Engineer: Which two chains are we discussing?

Analyst: The target is an OmpA family protein from Acetobacteraceae, and the binder is an 80-residue minibinder.

Target: MRPAFAAFALMAMLAAGCAMRPPVSELPPRIVFFSEDSSGLDESAAAVVSDAAALAKEYPNAPVRVLGYADPDGGPDYNKALSRARAERVATMLKEKGVAAERITIGARGPVPFELAPIESRRVEIKLGN

Starting binder: MEELLEKIKEKLEEFKEKIKKEPLNKSELERKLDETFVEVLILMREEAKKNPKSKRKYQFYLNIFYYEGQEAILEVLKSQ

This is the structural model for those sequences.
């Protein structure tokens, strides 16, 4: 145990770097929810974006897609602009947290349907890889 | 308000237990999270009927819920 424990601990530390990090294709998206008519990041949203930035730094070669959405209320031009503003705000914070700008792409998806509540559609999705 | 957060935590713990019972791929795990998310939205809608001011916190609750749900998915994927 003790000699194998020391060797195992060293191997575990090296393997932990690889084993603690699944392939980028297995990462679920990070999702940030917004209030009505807002692209602002509250404390909880900022925490989600900060975590996404840390994750992006663990996968330094992965592209980072930032996709903004809006609920269907309002006109299509307004909803497209709102979805873009949300994505841009998130992308700006990712850059502030050290994610290289050339890795980040922004998509404004405009309005999307919801089933139970409009907050389902008031979101940004942060996807690593593809 | 405090009761709603406790119910959301209960739903999150139920989800965490469900995803440990059998091996599931990423799509199946995300579907189960979405099912739990629907349950949370229903709880929020019922709370809003009793206390409309509680809606001010729903963004905050959902950001926490979805983040913790996604982290639980990632933990299961790392262990399979």
């Amino acid at each position: 145990m003790r000699p194998a424990f020391a060797a195992f601990a060293l191997m575990a530390m090296l393997a932990a770097g690889c084993a603690m990090r699944p392939p980028v294709s297995e990462l679920p998206p990070r999702i940030v929810f917004f209030s009505e008519d807002s692209s602002g990041l509250d404390e909880s949203a900022a925490a989600v974006v900060s975590d996404a930035a840390a994750l992006a730094k663990e996968y330094p070669n992965a592209p980072v897609r930032v996709l903004g959405y809006a609920d269907p209320d309002g006109g299509p031009d307004y909803n497209k602009a709102l979805s873009r503003a949300r994505a841009e705000r998130v992308a700006t914070m990712l850059k502030e947290k050290g994610v290289a700008a050339e890795r980040i792409t922004i998509g404004a998806r405009g309005p999307v349907p919801f089933e139970l509540a409009p907050i389902e559609s008031r979101r940004v999705e942060i996807k690593l890889g593809n | 308000m405090e009761e709603l957060l406790e119910k959301i935590k209960e739903k999150l713990e139920e989800f965490k237990e469900k995803i440990k019972k059998e091996p599931l791929n990423k799509s199946e795990l995300e579907r189960k999270l979405d099912e739990t998310f629907v349950e949370v939205l229903i709880l929020m809608r019922e709370e809003a009927k009793k206390n409309p001011k509680s809606k001010r916190k729903y963004q905050f609750y959902l950001n926490i819920f979805y983040y913790e749900g996604q982290e639980a998915i990632l933990e299961v994927l790392k262990s399979q």

Structures and outcomes alike are computed, not measured: every verdict on binding is a prediction that rests on scoring a modelled interface.

Engineer: Where does the starting binder sit?

Analyst: Its second and third helices cover a mixed surface. Target Phe33, Phe34, Leu116 and Ile119 offer nonpolar contact, with target Pro22 and Pro28 toward one end. Charges lie among them: Arg30, Asp51, Glu120 and Arg122.

Engineer: The first candidate puts glutamate in place of Leu41 and alanine in place of Asn63. Leu41, on helix 2, packs against target Leu116 and Glu120. Asn63, on helix 3, hydrogen-bonds to target Ser44 and the backbone of target Phe33. What happens?

Analyst: The pair is predicted to be severely damaging, and the model no longer settles on a reliable placement. Glutamate brings a negative charge near target Glu120, and alanine cannot replace asparagine's side-chain hydrogen bonds. Either could contribute; this candidate cannot separate them. The running best is unchanged.

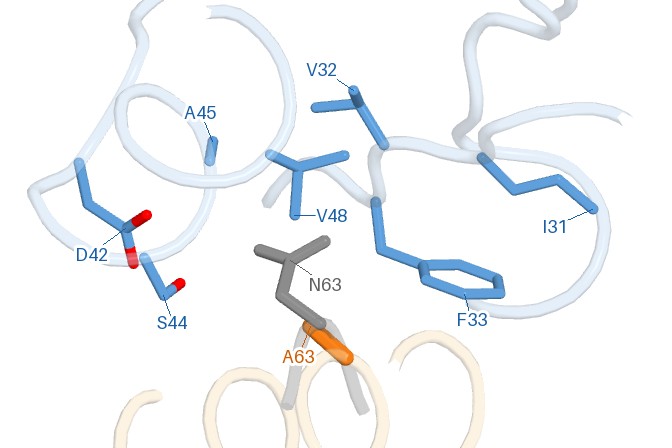
Alanine in place of Asn63 (orange, old side chain gray), laid onto the earlier pose near target Phe33, Ser44 and Ala45 (blue). In every panel, a dashed line is a polar contact in that particular model; the description keeps to bonds found in a majority of the models.

Engineer: Next, arginine in place of Leu41, together with aspartate in place of Glu71. Glu71 forms a salt bridge with target Arg30 but sits close to the like charge of target Asp51.

Analyst: Again the prediction is severe damage, with no dependable pose to read contacts from. Arginine's charge is opposite to that of target Glu120, so repulsion there cannot be the whole story at position 41. Losing a nonpolar side chain beside target Leu116 is a plausible factor, though the second substitution clouds the point. Leu41 and Glu71 both stay.

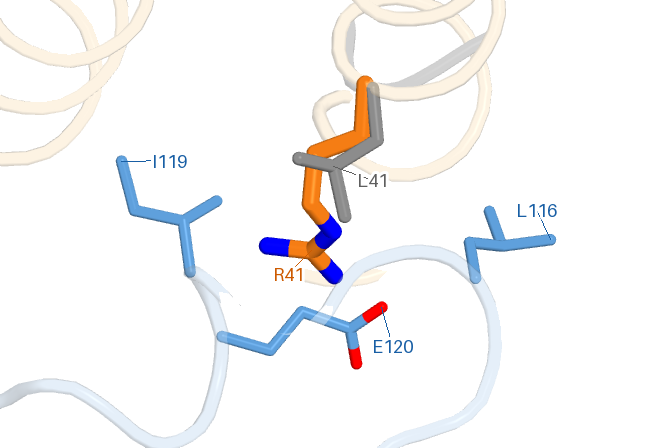
Arginine in place of Leu41, laid onto the earlier pose near target Leu116, Ile119 and Glu120.

Engineer: What about isoleucine in place of Lys18 and valine in place of Gln59? Lys18 has no steady target contact. Gln59 hydrogen-bonds to target Ser35 and the backbone of target Phe33 and Ser35, and packs on target Phe33 and Phe34.

Analyst: Together they are predicted to be tolerated, with no real change, so neither is carried forward. Val59 gives up the side-chain hydrogen bonds but packs on target Phe33, Phe34, Ser35 and Ile119. That nonpolar contact may offset the loss.

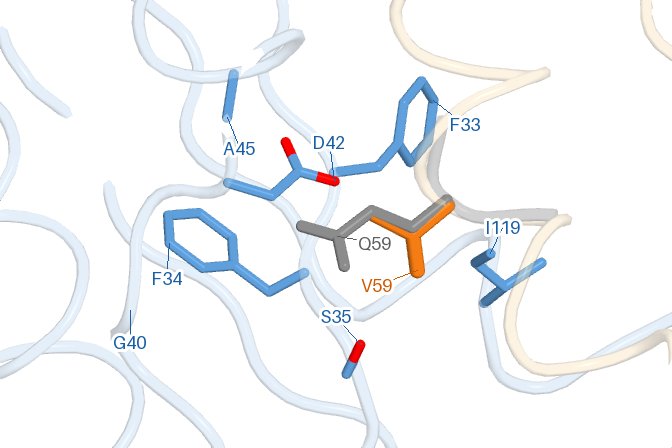
Valine in place of Gln59, with target Phe33, Phe34, Ser35 and Ile119 among the residues drawn.

Engineer: Now glutamate in place of Tyr58, a helix 3 residue that only grazes target Ile119.

Analyst: This one is predicted to be advantageous, a plain gain, and Glu58 joins the running best. Its contacts with target Ile119 and Arg122 are still slight. A negative charge near that arginine probably helps.

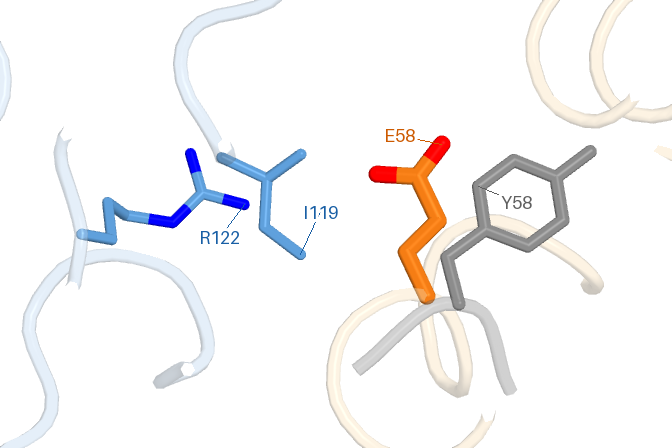
Glutamate in place of Tyr58, near target Ile119 and Arg122.

Engineer: Return to Asn63, with its hydrogen bonds to target Ser44 and the Phe33 backbone. Can tyrosine replace it?

Analyst: No; the substitution is predicted to be severely damaging, and the pose becomes unreliable. Tyrosine is much bulkier and lacks asparagine's amide, which may be a poor exchange at this spot. Asn63 remains.

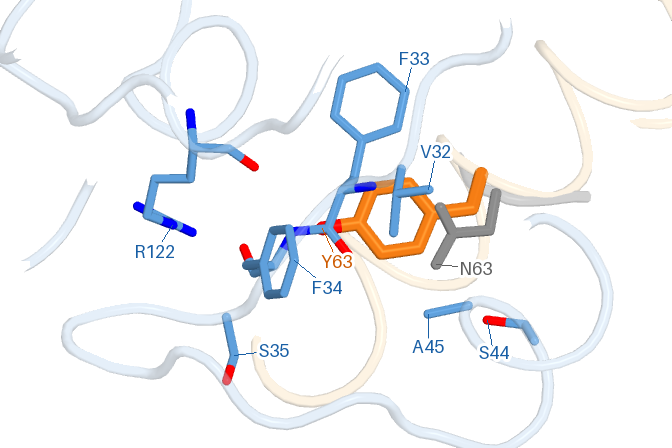
Tyrosine in place of Asn63, laid onto the earlier pose near target Phe33, Ser44 and Ala45.

Engineer: Consider methionine in place of Lys26 with leucine in place of Tyr66. Lys26 hydrogen-bonds to the backbone of target Ser25 and packs on target Glu26; Tyr66 packs on target Ile31 and Phe33.

Analyst: The combination is predicted to be severely damaging, again without a trustworthy pose. Methionine removes a positive charge near target Glu26, while leucine removes an aromatic ring near target Phe33. Which matters more is unresolved, and the running best keeps both original residues.

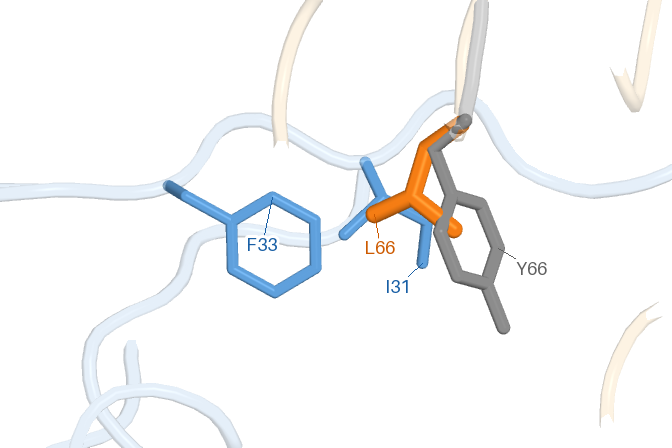
Leucine in place of Tyr66, laid onto the earlier pose near target Ile31 and Phe33.

Engineer: Glutamine in place of Phe37 is next. That phenylalanine, on helix 2, packs against target Phe33 and Glu120.

Analyst: A large loss is predicted: the substitution is severely damaging and the placement cannot be relied on. Glutamine is polar and has no aromatic ring, so it is likely a weak partner for target Phe33. Phe37 stays.

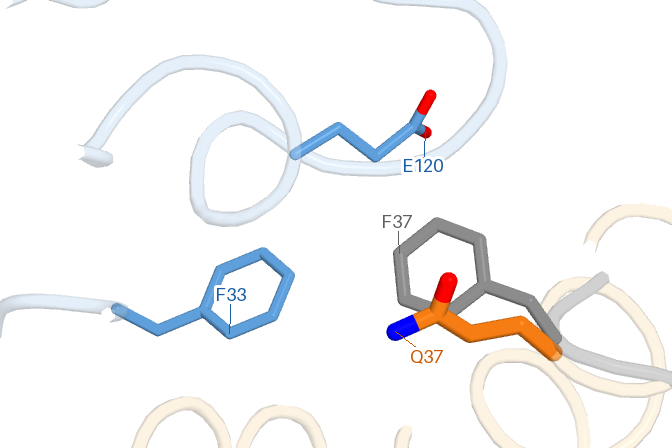
Glutamine in place of Phe37, laid onto the earlier pose near target Phe33 and Glu120.

Engineer: Then valine in place of Leu62 and arginine in place of Lys78. Leu62 packs on target Phe33 and Ile119, Lys78 on target Pro22.

Analyst: The pair is predicted to be strongly advantageous, and both substitutions enter the running best. Val62 keeps the same two contacts, while Arg78 retains target Pro22 and adds a salt bridge with target Glu58. That new charge pairing may contribute, but the two effects are not separated. Elsewhere, Lys26 gains contact with target Leu27 and Glu30 with target Pro28.

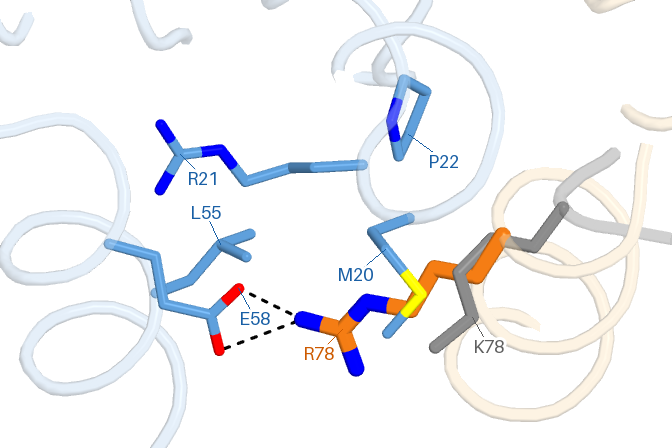
Arginine in place of Lys78, near target Pro22 and Glu58.

Engineer: How about tyrosine at two sites, in place of Phe60 and Leu77? Phe60 packs on target Glu43 and Ser44, and Leu77 on target Pro22.

Analyst: Together they are predicted to be severely damaging, and no dependable pose remains. Both add a hydroxyl, and Tyr77 is also much larger than leucine, so poor fit is possible. The candidate does not show which site is responsible. Neither tyrosine is kept.

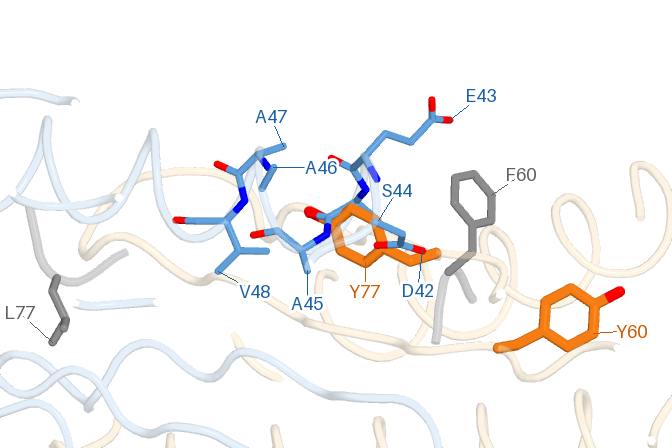
Tyrosine in place of Phe60 and Leu77, laid onto the earlier pose with target Glu43 and Ser44 among the residues drawn.

Engineer: Would leucine suit position 63, where asparagine still hydrogen-bonds to target Ser44 and the Phe33 backbone?

Analyst: It is predicted to be severely damaging, with the modelled placement lost. Leucine is close to asparagine in size but cannot form side-chain hydrogen bonds, so polarity appears important here. Asn63 is retained.

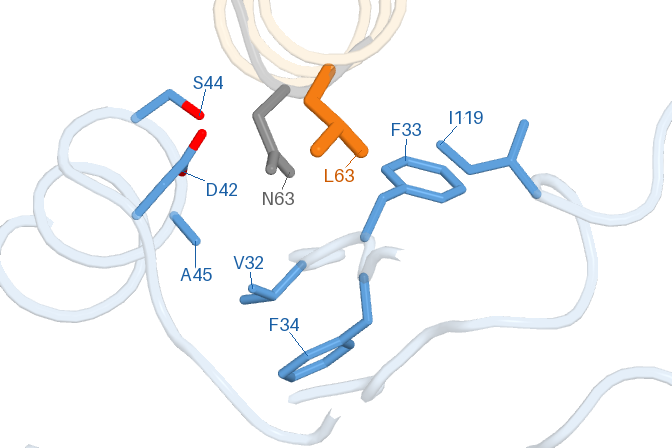
Leucine in place of Asn63, laid onto the earlier pose near target Phe33, Ser44 and Ala45.

Engineer: Take serine in place of Phe60 alone, given the phenylalanine's packing on target Glu43 and Ser44.

Analyst: That substitution is predicted to be tolerated, leaving the ranking about level and the running best as it is. Ser60 makes only slight contact with target Asp42 and Ser44. The phenylalanine's packing therefore seems dispensable.

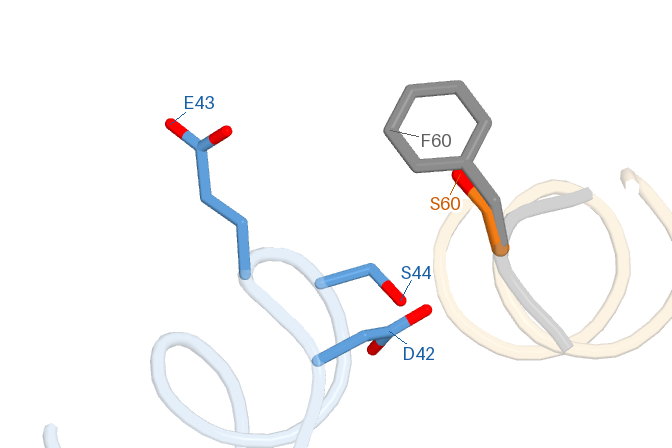
Serine in place of Phe60, near target Asp42, Glu43 and Ser44.

Engineer: And histidine in place of Tyr67? The tyrosine packs on target Val48 and Asp51 and hydrogen-bonds to target Asp51.

Analyst: Histidine is predicted to be advantageous, a plain improvement, and is carried forward. His67 keeps the earlier contacts, including the hydrogen bond, and adds packing on target Ala47. A smaller polar ring may suit this site better.

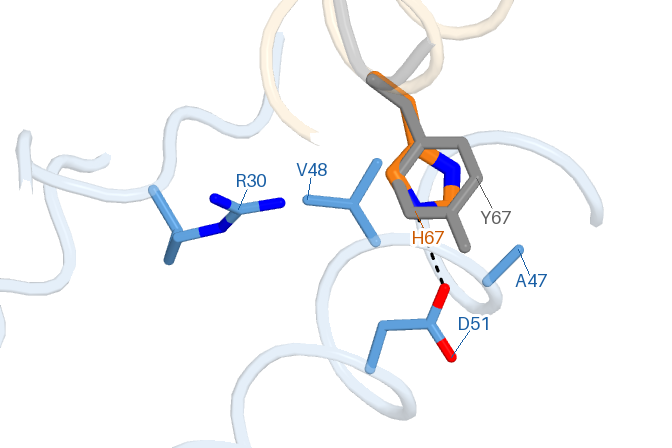
Histidine in place of Tyr67, near target Ala47, Val48 and Asp51.

Engineer: Position 58 again: methionine in place of Glu58, which now packs on target Ile119 and forms a salt bridge with target Arg122.

Analyst: The prediction is severe damage, so Glu58 stays. Met58 merely brushes target Ile119, and the salt bridge is gone. Its loss is a likely cause, though Gln59 also loses its hydrogen bond to the target Gly40 backbone.

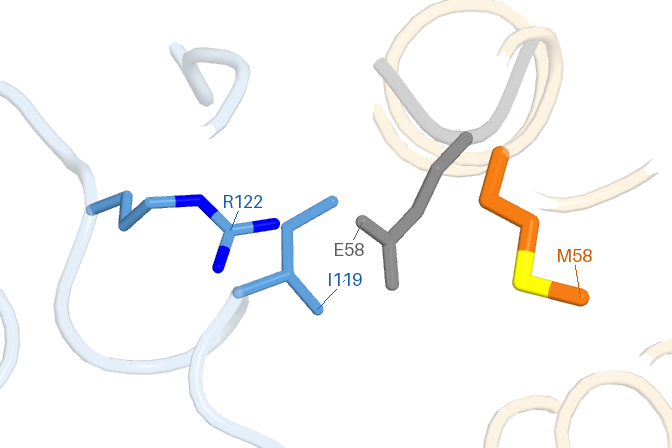
Methionine in place of Glu58, near target Ile119 and Arg122.

Engineer: Could leucine stand in for His67, which touches target Ala47, Val48 and Asp51 and hydrogen-bonds to that aspartate?

Analyst: It is predicted to be damaging, though less drastically. Leu67 still packs on all three residues but loses the hydrogen bond, which suggests that contact alone is not enough beside target Asp51. The running best keeps histidine.

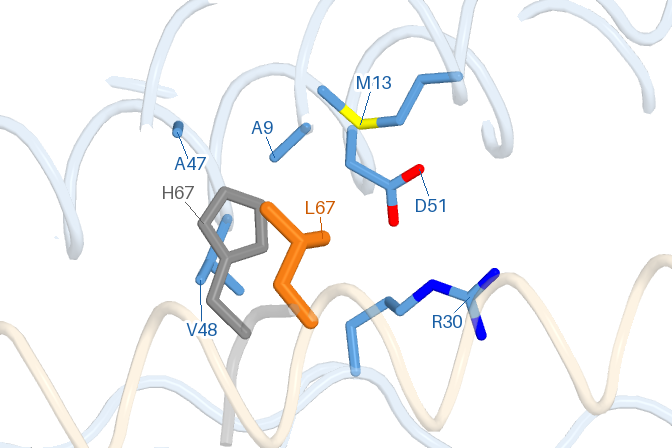
Leucine in place of His67, with target Ala47, Val48 and Asp51 among the residues drawn.

Engineer: What does lysine do in place of Phe60, with its packing on target Glu43 and Ser44?

Analyst: It is predicted to be tolerated, essentially without change, and is not adopted. Lys60 has only light contact with target Asp42 and Ser44. Any benefit of its charge near acidic residues may simply balance the lost packing.

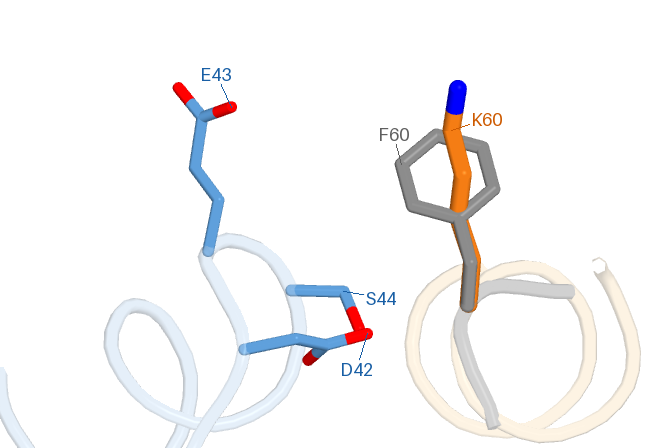
Lysine in place of Phe60, near target Asp42, Glu43 and Ser44.

Engineer: Now glutamine in place of Arg45, which makes slight contact with target Leu116, plus aspartate in place of Glu71, the partner of target Arg30.

Analyst: Both together are predicted to be tolerated, about even with the running best, which does not change. Gln45 lightly touches target Leu116 and Ala117. Asp71 preserves the salt bridge, as its matching charge would allow.

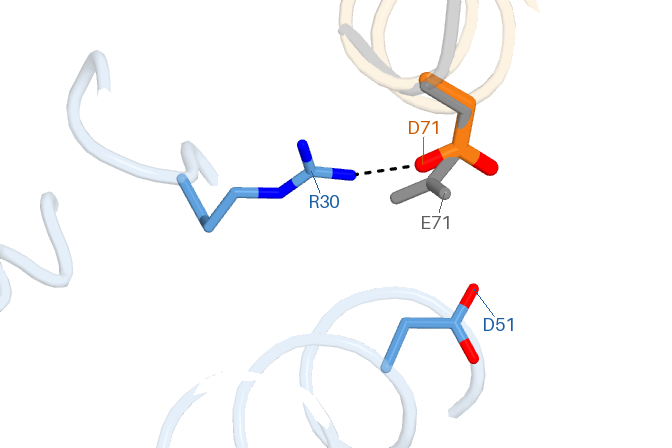
Aspartate in place of Glu71, near target Arg30 and Asp51.

Engineer: Arginine in place of Gln80, then, at a chain end with no steady target contact?

Analyst: No meaningful change is predicted; it is tolerated but not carried forward. Arg80 gets only a faint touch on target Met20, probably too little to matter.

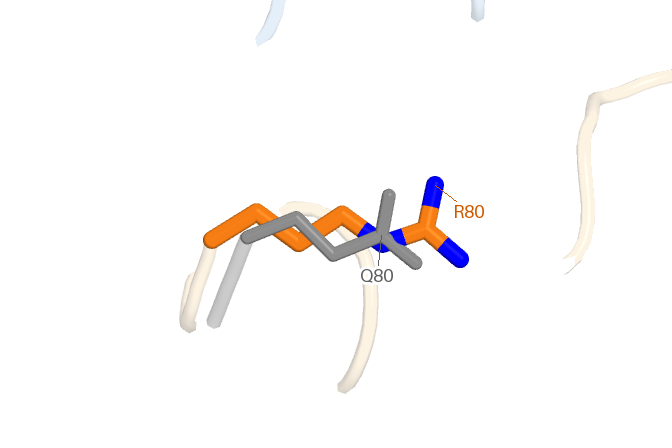
Arginine in place of Gln80, with no target residue close enough to be drawn.

Engineer: Try that same arginine in place of Gln80 with leucine in place of Lys26. The lysine packs on target Glu26, Leu27 and Pro28 and hydrogen-bonds to the Leu27 backbone.

Analyst: The pair is predicted to be tolerated, at roughly the same level, so the running best stands. Leu26 still packs on target Glu26 and Pro28, which may compensate for the lost hydrogen bond. Arg80 finds no steady contact.

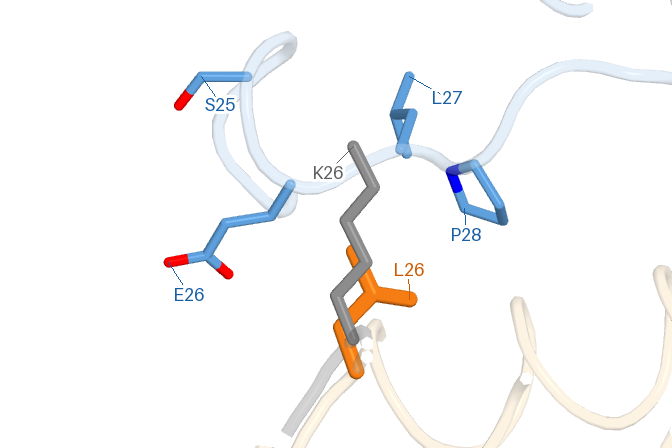
Leucine in place of Lys26, near target Ser25, Glu26, Leu27 and Pro28.

Engineer: Finally, threonine in place of Gln59, which hydrogen-bonds to target Ser35 and the backbone of target Phe33 and Gly40, and packs on target Phe33, Phe34 and Asp42.

Analyst: Threonine is predicted to be tolerated, with little difference, and is not adopted. Thr59 keeps its packing on target Phe34 and the hydrogen bond to target Ser35. Those remaining contacts may be sufficient.

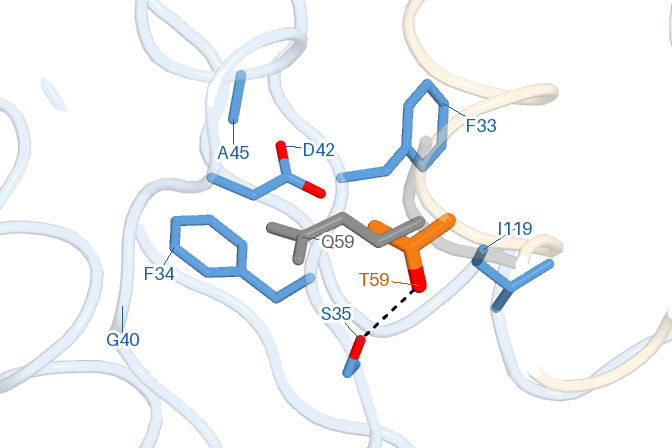
Threonine in place of Gln59, with target Phe33, Phe34 and Ser35 among the residues drawn.

Engineer: Which candidate is best overall?

Analyst: The one that introduced His67. Relative to the start it carries Glu58, Val62, His67 and Arg78, and it is predicted to be far better.

Final binder: MEELLEKIKEKLEEFKEKIKKEPLNKSELERKLDETFVEVLILMREEAKKNPKSKRKEQFYVNIFYHEGQEAILEVLRSQ

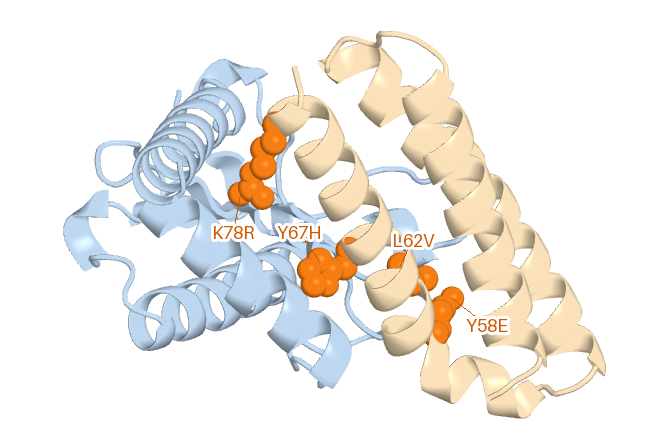
The whole final complex, with the target pale blue, the binder pale orange and the side chains that differ from the start as orange spheres.

Engineer: So what does this target want from a binder?

Analyst: The predictions favor a nonpolar core with well-placed polar contacts around it. Phe37 should stay aromatic against target Phe33, since glutamine fails there. Leu41 probably needs to stay nonpolar: both charged replacements fail, though each came with another substitution. Tyr66 is best left alone, but its only test was also paired.

Position 63 wants asparagine: alanine, tyrosine and leucine all fail, the latter two on their own. Position 58 favors a negative charge facing target Arg122, and glutamate outranks both tyrosine and methionine. Position 67 favors a ring that can hydrogen-bond to target Asp51, with histidine ahead of tyrosine and leucine behind the histidine. At 71, an acid pairs with target Arg30, and aspartate appears acceptable in place of glutamate.

Val62 and Arg78 are worth keeping together, since their separate contributions are unknown. Positions 59 and 60 offer more freedom, although tyrosine at 60 remains doubtful because it was tested only alongside tyrosine at 77. Leucine at 26 looks acceptable, while methionine there is unresolved. Above all, avoid trading the asparagine at 63 or the acid at 58 for nonpolar side chains, or Phe37 for a polar one.